Changing a minibinder against an FHA domain protein

The target is an FHA domain-containing protein from Actinomycetes.

Target sequence: MSENDTFDPTSTSLFGTGIHPQAEPEEAPAGPYQLGGDNAAAVAALPAGSALLIVRKGPNVGARFLLDTASTSAGRHVSADIFLDDVTVSRRHAEFVQTSTGGFMVRDAGSLNGTYVNRERVEQIDLHDGDEVQIGKYRMSYHPSQKALQ

Starting binder sequence: SLIKIIKNQKYAGEVFGELYYVVEIIPPEEYEKYLDYILYLIRQIDSEKYLDKILILVLEFKYDKRESEFAIKFLEKLQDEAMKRLGEVSQ

Predicted complex (target, then binder):
């Protein structure tokens, strides 16, 4: 039985009904997010030195953001490279910065709500394939290109 | 499993009730008096769904109360605990 089948005291509406177990537990992803289908194809097509962020929870689930420059800003301000239009995101929230090894790090830009990687608050950290990045309501997975830098 | 769902609903409801009461009624400099109890309630929840809802409420209150350092300090501790619990229940 899922958590959605009974009264939800954290909602302004009643639970819907009809949630039922349909299948045996799918093999749950171990640790970081794993790719499927169209997302795997998109990552496979990435040029060396680029990466993809994929929204897994929050507004616009499934949205993809390309990281392919030295610095990519994320925030609620319309001028942000990654525009996250929600009050839980600071106007200048975080920045994704290329590293010398071809991946990216994320750096918090003094945000109100902080930047979390794999459920821990960070000021700055190097990202690895499948890492979870949380900015406000947006929970995203990070997927760098698998192609080697030349 | 029904008992577990009812337990999670109870504790999640208490967190929501306490947060609305504190944020809307209590002067921000007194929020700290309620911290340990609310942290205790969050720790009783093992439902990712309810922990996500609590996290979102805390983030929205941080925006609403962004001018008060007392309120932000209090809410940040709740945010950190909710994120920690989310990590624990996801394993």
């Amino acid at each position: 039985m899922s958590e959605n089948d009974t009264f939800d005291p954290t909602s302004t509406s009643l639970f819907g009904t009809g949630i039922h177990p349909q299948a045996e537990p799918e093999e749950a992803p171990a640790g970081p997010y794993q790719l499927g289908g169209d997302n795997a194809a998109a990552v496979a097509a990435l040029p060396a030195g680029s990466a993809l962020l994929i929204v897994r929870k929050g507004p616009n689930v499934g949205a993809r953001f390309l990281l392919d420059t030295a610095s990519t800003s994320a925030g609620r301000h319309v001028s942000a490279d990654i525009f996250l239009d929600d009050v839980t995101v600071s106007r200048r929230h975080a920045e994704f910065v290329q590293t010398s090894t071809g991946g990216f790090m994320v750096r918090d830009a003094g945000s109100l709500n902080g930047t979390y990687v794999n459920r821990e608050r960070v000021e700055q950290i190097d990202l690895h394939d499948g890492d979870e990045v949380q900015i406000g309501k947006y929970r995203m997975s990070y997927h760098p290109s698998q192609k080697a830098l030349q | 499993s029904l008992i577990k769902i009812i337990k999670n609903q109870k504790y999640a409801g208490e967190v929501f009730g306490e947060l609305y009461y504190v944020v809307e009624i209590i002067p921000p400099e007194e929020y700290e008096k309620y911290l340990d109890y609310i942290l205790y309630l969050i720790r009783q929840i093992d439902s990712e769904k309810y922990l996500d809802k609590i996290l979102i409420l805390v983030l929205e209150f941080k925006y609403d109360k962004r001018e008060s350092e007392f309120a932000i300090k209090f809410l940040e501790k709740l945010q950190d605990e909710a994120m920690k619990r989310l990590g624990e229940v996801s394993q």

Nothing here was measured in an experiment; the structures and binding effects are all computational predictions.

Problem: The binder's Gly87, in helix 4, only grazes the target's Arg119. What does G87K do to predicted binding?

Solution: It enhances predicted binding, and this mutant becomes the incumbent, the design on which further changes are made. Lys87 lies against the target's Arg119 and Glu120 and forms a salt bridge with the latter, though some packing elsewhere is lost. The likely benefit is having a side chain to cover a surface that glycine can hardly reach.

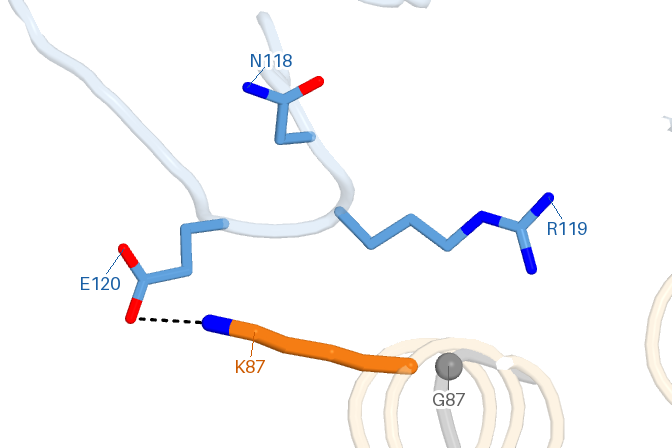
G87K beside target Asn118, Arg119 and Glu120, with the old residue gray, the new one orange and the target's residues blue. In every panel, a dashed line is a polar contact in that particular model; some don't hold up in repeat predictions, and the text doesn't count them.

Problem: The binder's Asp52, in helix 3, forms salt bridges with the target's Lys57 and Arg139. Is D52A predicted to be affinity-enhancing, affinity-reducing or neutral?

Solution: Strongly affinity-reducing in the prediction, so the incumbent stays. The mutant cannot be placed reliably on the target. Alanine has no charge to offer these basic residues, which suggests that the acid helps anchor the binder.

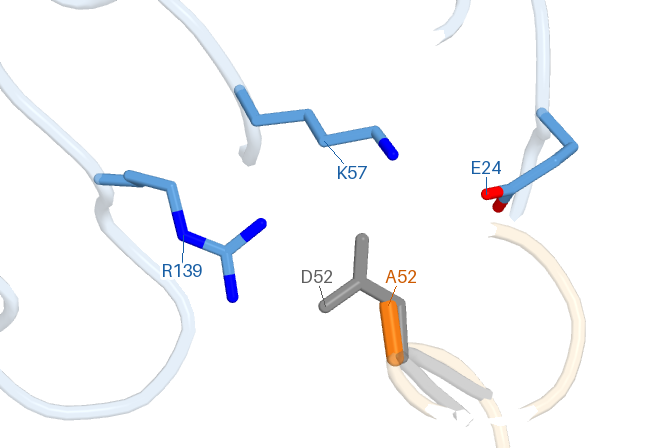
D52A, laid onto the earlier design's pose, with target Glu24, Lys57 and Arg139.

Problem: The binder's Leu55, in helix 3, brushes the target's Gln134 and Arg139. How does predicted binding shift, if at all, with L55T?

Solution: Predicted binding shifts downward, and the change is dropped. The binder moves on the target, and Thr55 keeps only a faint contact with Gln134. Threonine is smaller, more polar and less suited to a helix than leucine, any of which could contribute.

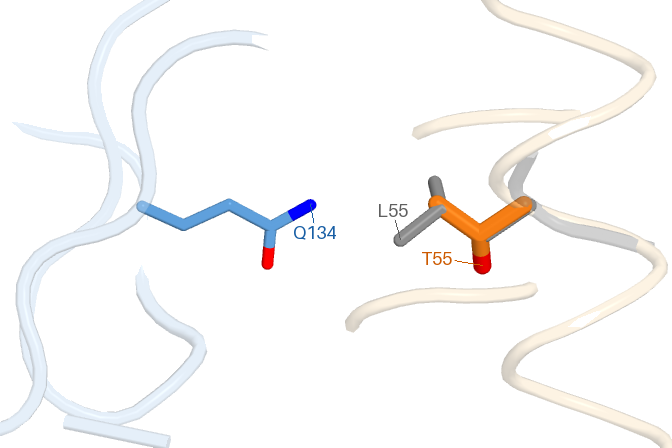
L55T near target Gln134, with the old binder laid onto the mutant's pose.

Problem: The binder's Asp64, in helix 3, makes no lasting contact with the target. Is D64E a predicted improvement over the incumbent?

Solution: Yes, it is a predicted improvement, and the incumbent now carries G87K/D64E. Glu64 makes no lasting contact either, so the interface does not explain the gain. Glutamate generally suits a helix better than aspartate does, which is one possible reason.

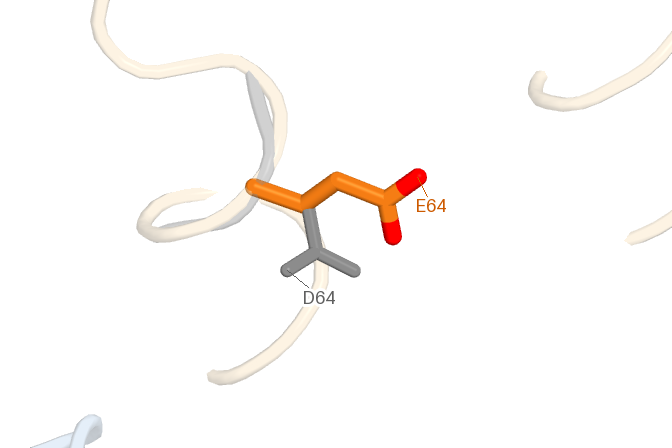
D64E, with the old binder laid onto the mutant's pose and no target residue close enough to draw.

Problem: The binder's Leu55 lightly touches the target's Gln134 and Arg139, while its Glu67 sits in a loop with no regular target partner. Would L55F/E67D be expected to bind better or worse than the incumbent?

Solution: Far better, by prediction, and both changes join the incumbent. The binder settles into a different pose, with Phe55 against the target's Tyr116 and binder Leu86 packing against the target's Arg119. Asp67 still has no partner. A large hydrophobic ring meeting tyrosine is a plausible explanation, but the changes come together and neither can take sole credit.

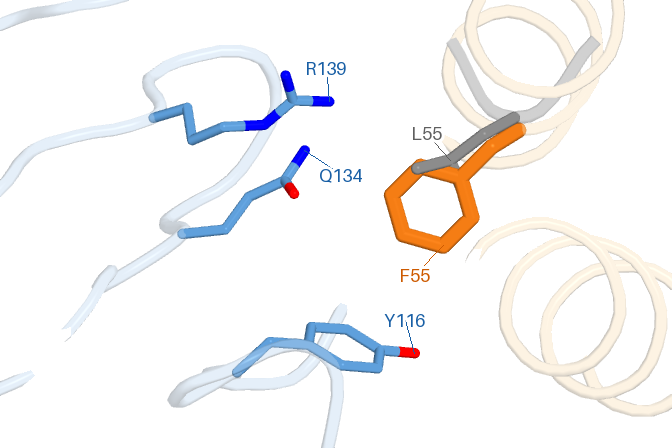
L55F with target Tyr116, Gln134 and Arg139.

Problem: The binder's loop residue Arg66 skims the target's Leu112. Its Gln79, in helix 4, hydrogen-bonds to the target's Tyr116 and Asn113 backbone. Does R66A/Q79D tighten or loosen the modelled complex?

Solution: It loosens the modelled complex greatly, and neither change is kept. No dependable pose emerges. Aspartate is shorter than glutamine and lacks its hydrogen-bond donor, so it may fail to make the same bonds, although losing Arg66 could also matter.

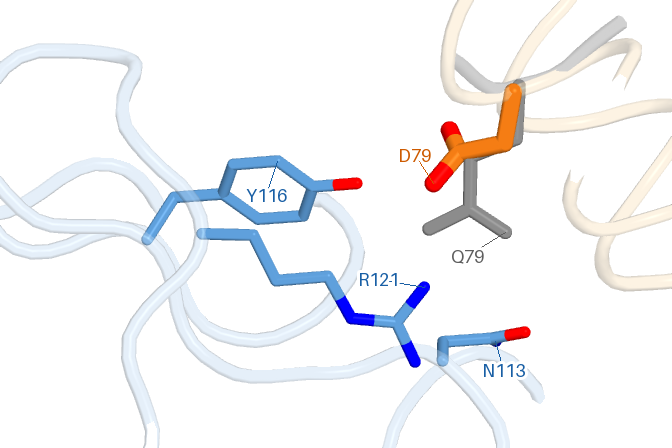
Q79D, laid onto the earlier design's pose, with target Asn113, Tyr116 and Arg121.

Problem: The binder's Lys62, in helix 3, rests on the target's Leu112 and hydrogen-bonds to its backbone, close to the like charge of target Arg121. The binder's Glu76, in helix 4, forms a salt bridge with that arginine. What does K62Y/E76Q do to predicted binding?

Solution: It severely impairs predicted binding, so the incumbent stands. In a shifted pose, Tyr62 lies against the target's Leu112 and Asn113 without the backbone bond, and Gln76 hardly reaches Arg121. Binder Phe55, Glu60 and Gln79 gain packing, apparently too little to replace the lost polar contacts. This mutant cannot separate the effects of its two changes.

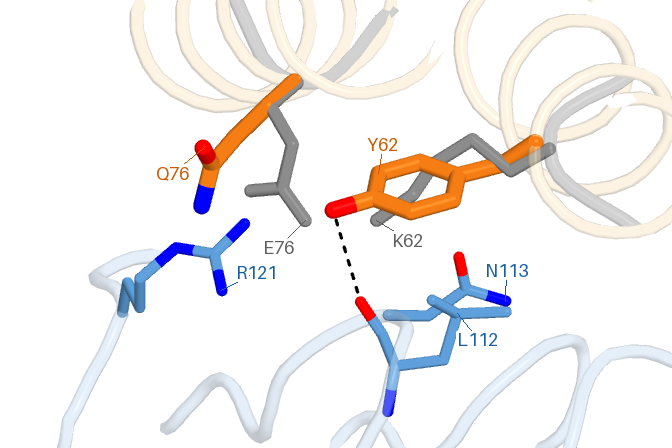
K62Y/E76Q near target Leu112, Asn113 and Arg121, with the old binder laid onto the mutant's pose.

Problem: The binder's Lys87 lies against the target's Arg119 and Glu120, pairing its charge with the glutamate. Is K87Y predicted to be affinity-enhancing, affinity-reducing or neutral?

Solution: About neutral in the prediction, and Lys87 stays. Tyr87 still packs against Arg119, while the salt bridge and the packing of binder Leu86 disappear. This suggests that a substantial side chain beside Arg119 matters more here than a positive charge.

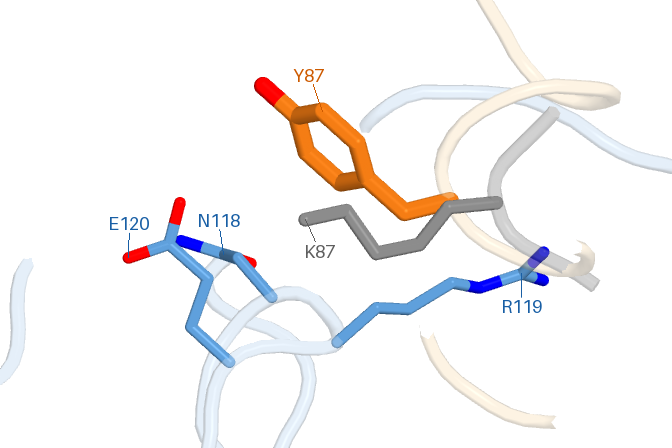
K87Y with target Asn118, Arg119 and Glu120.

Problem: The binder's Lys62 holds the target's Leu112 through packing and a backbone hydrogen bond, with the target's positive Arg121 nearby. How does predicted binding shift, if at all, with K62F?

Solution: Predicted binding shifts sharply downward, and the lysine is retained. The mutant finds no convincing placement. Phenylalanine removes the like charge, but its side chain cannot hydrogen-bond. Together with the tyrosine mutant, this suggests that lysine's flexible reach to the backbone is worth more than any repulsion costs.

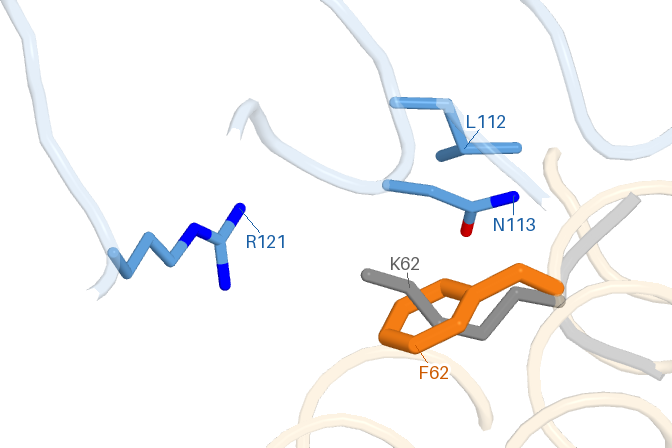
K62F, laid onto the earlier design's pose, with target Leu112, Asn113 and Arg121.

Problem: In helix 4, the binder's Leu86 packs against the target's Arg119, and both its backbone and the binder's Ser90 hydrogen-bond to that arginine. Is L86Q/S90Y a predicted improvement over the incumbent?

Solution: No, it is predicted to be on par and is not carried forward. The pose adjusts, and Gln86 hydrogen-bonds to the target's Arg119 and Arg139. Tyr90 bonds to the target backbone at Pro29 and Gly31 and leans on Gly31 and Arg119. Further contacts appear with the target's Thr10 and Arg139. The additions bring no clear gain, perhaps because they only offset what is given up.

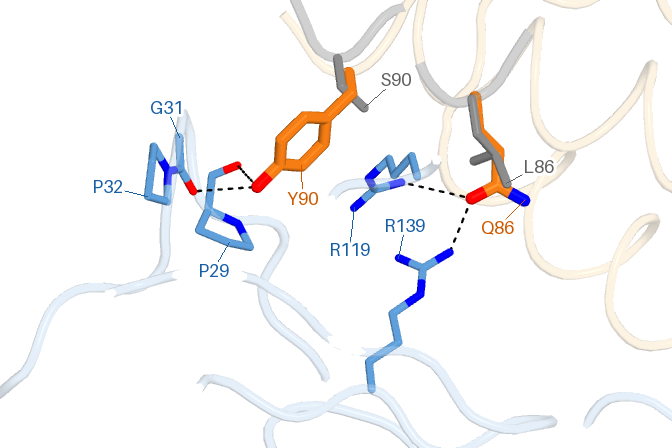
L86Q/S90Y near target Pro29, Gly31, Arg119 and Arg139, with the old binder laid onto the mutant's pose.

Problem: The binder's Gln79 hydrogen-bonds to the target's Tyr116 and Asn113 backbone. Would Q79E be expected to bind better or worse than the incumbent?

Solution: Worse, according to the prediction, so Gln79 remains. The binder repositions, and Glu79 keeps the bond to Tyr116 but loses the one to Asn113. It forms a salt bridge with the target's Arg121, while binder Glu76 loses its own. Since glutamate matches glutamine in length, the amide's ability to donate a hydrogen bond is probably what counts.

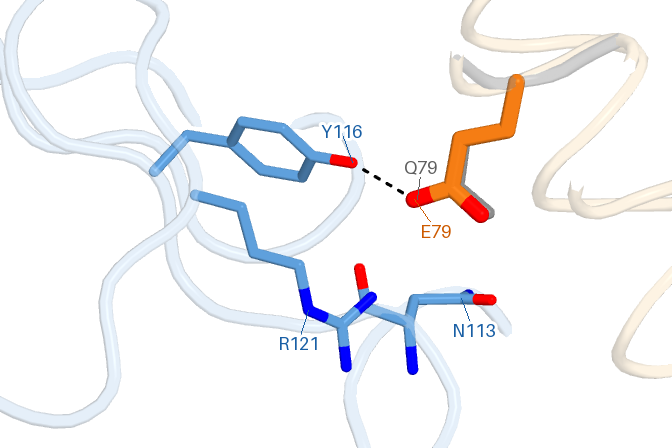
Q79E near target Asn113, Tyr116 and Arg121, with the old binder laid onto the mutant's pose.

Problem: The binder's Asp52 pairs with the target's Lys57 and Arg139, and its Phe55 sits against the target's Tyr116. Does D52E/F55K tighten or loosen the modelled complex?

Solution: It loosens the modelled complex by a wide margin, and the incumbent holds. The pose is too uncertain to show contacts. Lysine removes the aromatic ring and brings positive charge near the target's Arg139, a plausible cause, though this mutant alone cannot rule out the longer acid at 52.

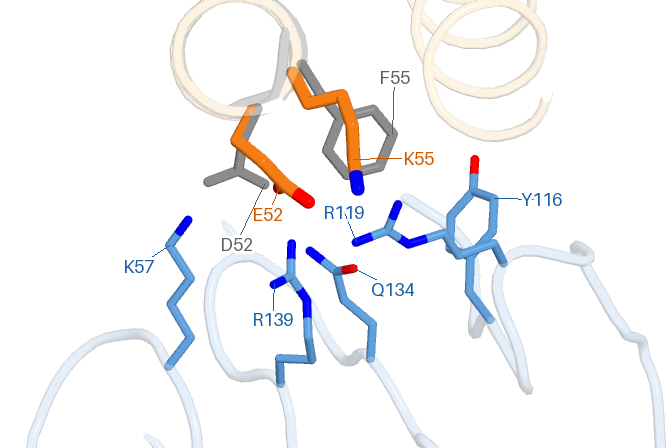
D52E/F55K, laid onto the earlier design's pose, with target Lys57, Tyr116, Arg119, Gln134 and Arg139.

Problem: The binder's Asp52 bridges to the target's Lys57 and Arg139. What does D52E alone do to predicted binding?

Solution: It leaves predicted binding about unchanged, and Asp52 is kept. Glu52 preserves those salt bridges and also reaches the target's Arg119. The position seems to need a negative charge while accepting either length. That points to F55K as the likely trouble in the previous mutant.

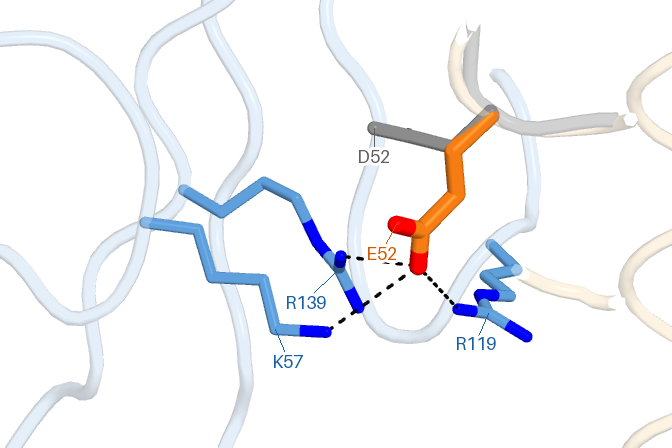
D52E with target Lys57, Arg119 and Arg139.

Problem: The binder's Tyr63, in helix 3, rests against the target's Val87. Is Y63L predicted to be affinity-enhancing, affinity-reducing or neutral?

Solution: It is predicted to be strongly affinity-reducing and is set aside. Leu63 touches both Val87 and Leu112 on the target, but the pose moves and binder Leu86 no longer packs against target Arg119. These contacts do not readily explain so large a loss. The broad, flat ring may seat the helix in a way leucine cannot.

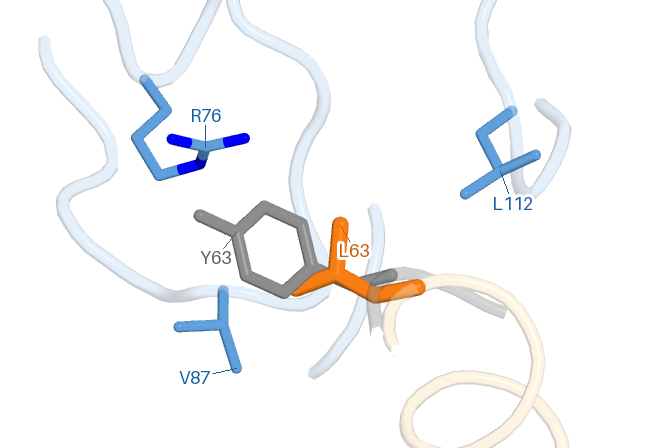
Y63L with target Arg76, Val87 and Leu112.

Problem: The binder's Glu60, in helix 3, forms a salt bridge with the target's Lys137. How does predicted binding shift, if at all, with E60D?

Solution: Predicted binding shifts downward, so Glu60 stays. Asp60 keeps the bridge but lies near the target's negative Asp86. In the altered pose, binder Phe55 gains packing with target Gln134, and binder Leu86 loses it with target Arg119. The longer glutamate probably reaches its partner with less repulsion.

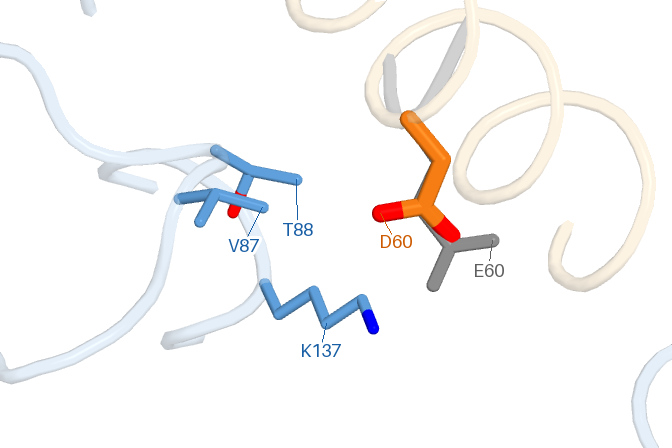
E60D near target Val87, Thr88 and Lys137, with the old binder laid onto the mutant's pose.

Problem: The binder's Ser90 hydrogen-bonds to the target's Arg119. Is S90Y alone a predicted improvement over the incumbent?

Solution: No, the two are on par in the prediction, and Ser90 remains. Tyr90 trades the hydrogen bond for packing against the target's Pro29 and Arg119, while binder Leu86 loses its packing with that arginine. The gains and losses appear to cancel.

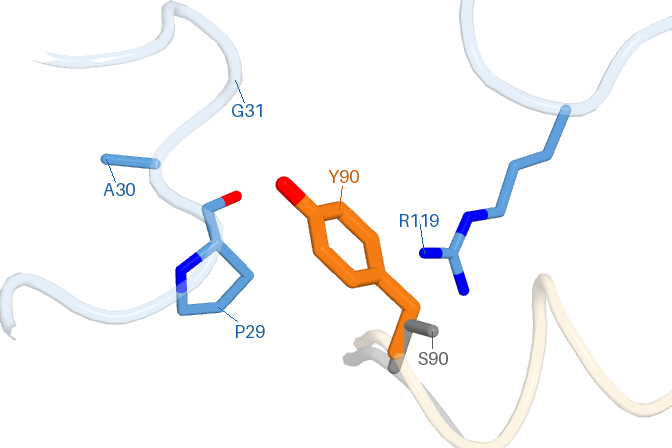
S90Y near target Pro29, Ala30, Gly31 and Arg119, with the old binder laid onto the mutant's pose.

The best design overall carries L55F/D64E/E67D/G87K. It is predicted to bind far better than the start, and its interface is modelled with confidence.

Final binder sequence: SLIKIIKNQKYAGEVFGELYYVVEIIPPEEYEKYLDYILYLIRQIDSEKYLDKIFILVLEFKYEKRDSEFAIKFLEKLQDEAMKRLKEVSQ

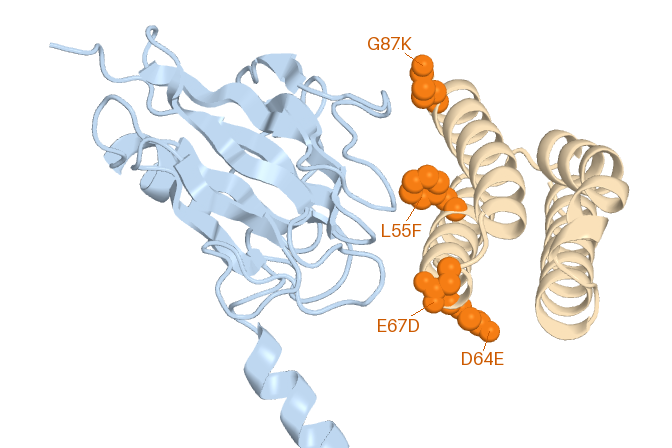
The whole final complex, with the target pale blue, the binder pale orange and the side chains that differ from the start as orange spheres.

Against this target, the predictions favor a binder that combines well-placed acids with hydrophobic packing. On helix 3, that means aspartate or glutamate at 52 for the target's Lys57 and Arg139, and glutamate at 60 for its Lys137. Phenylalanine at 55 suits the target's Tyr116, though it was introduced only alongside E67D, and tyrosine at 63 suits its Val87. Glutamate is preferred at 64 despite having no steady partner.

The predictions also favor hydrogen-bond donors facing the target's backbone at Leu112 and Asn113, supplied by binder Lys62 and Gln79. On helix 4, Glu76 pairs with the target's Arg121, and lysine or tyrosine at 87 covers its Arg119, while positions 86 and 90 tolerate the changes tried. Binder Ile56, Leu59 and Met83 add packing but are untested. The changes to avoid are removing the charge at 52, shortening the acid at 60, and placing threonine or lysine at 55, an aromatic ring at 62, leucine at 63 or an acid at 79.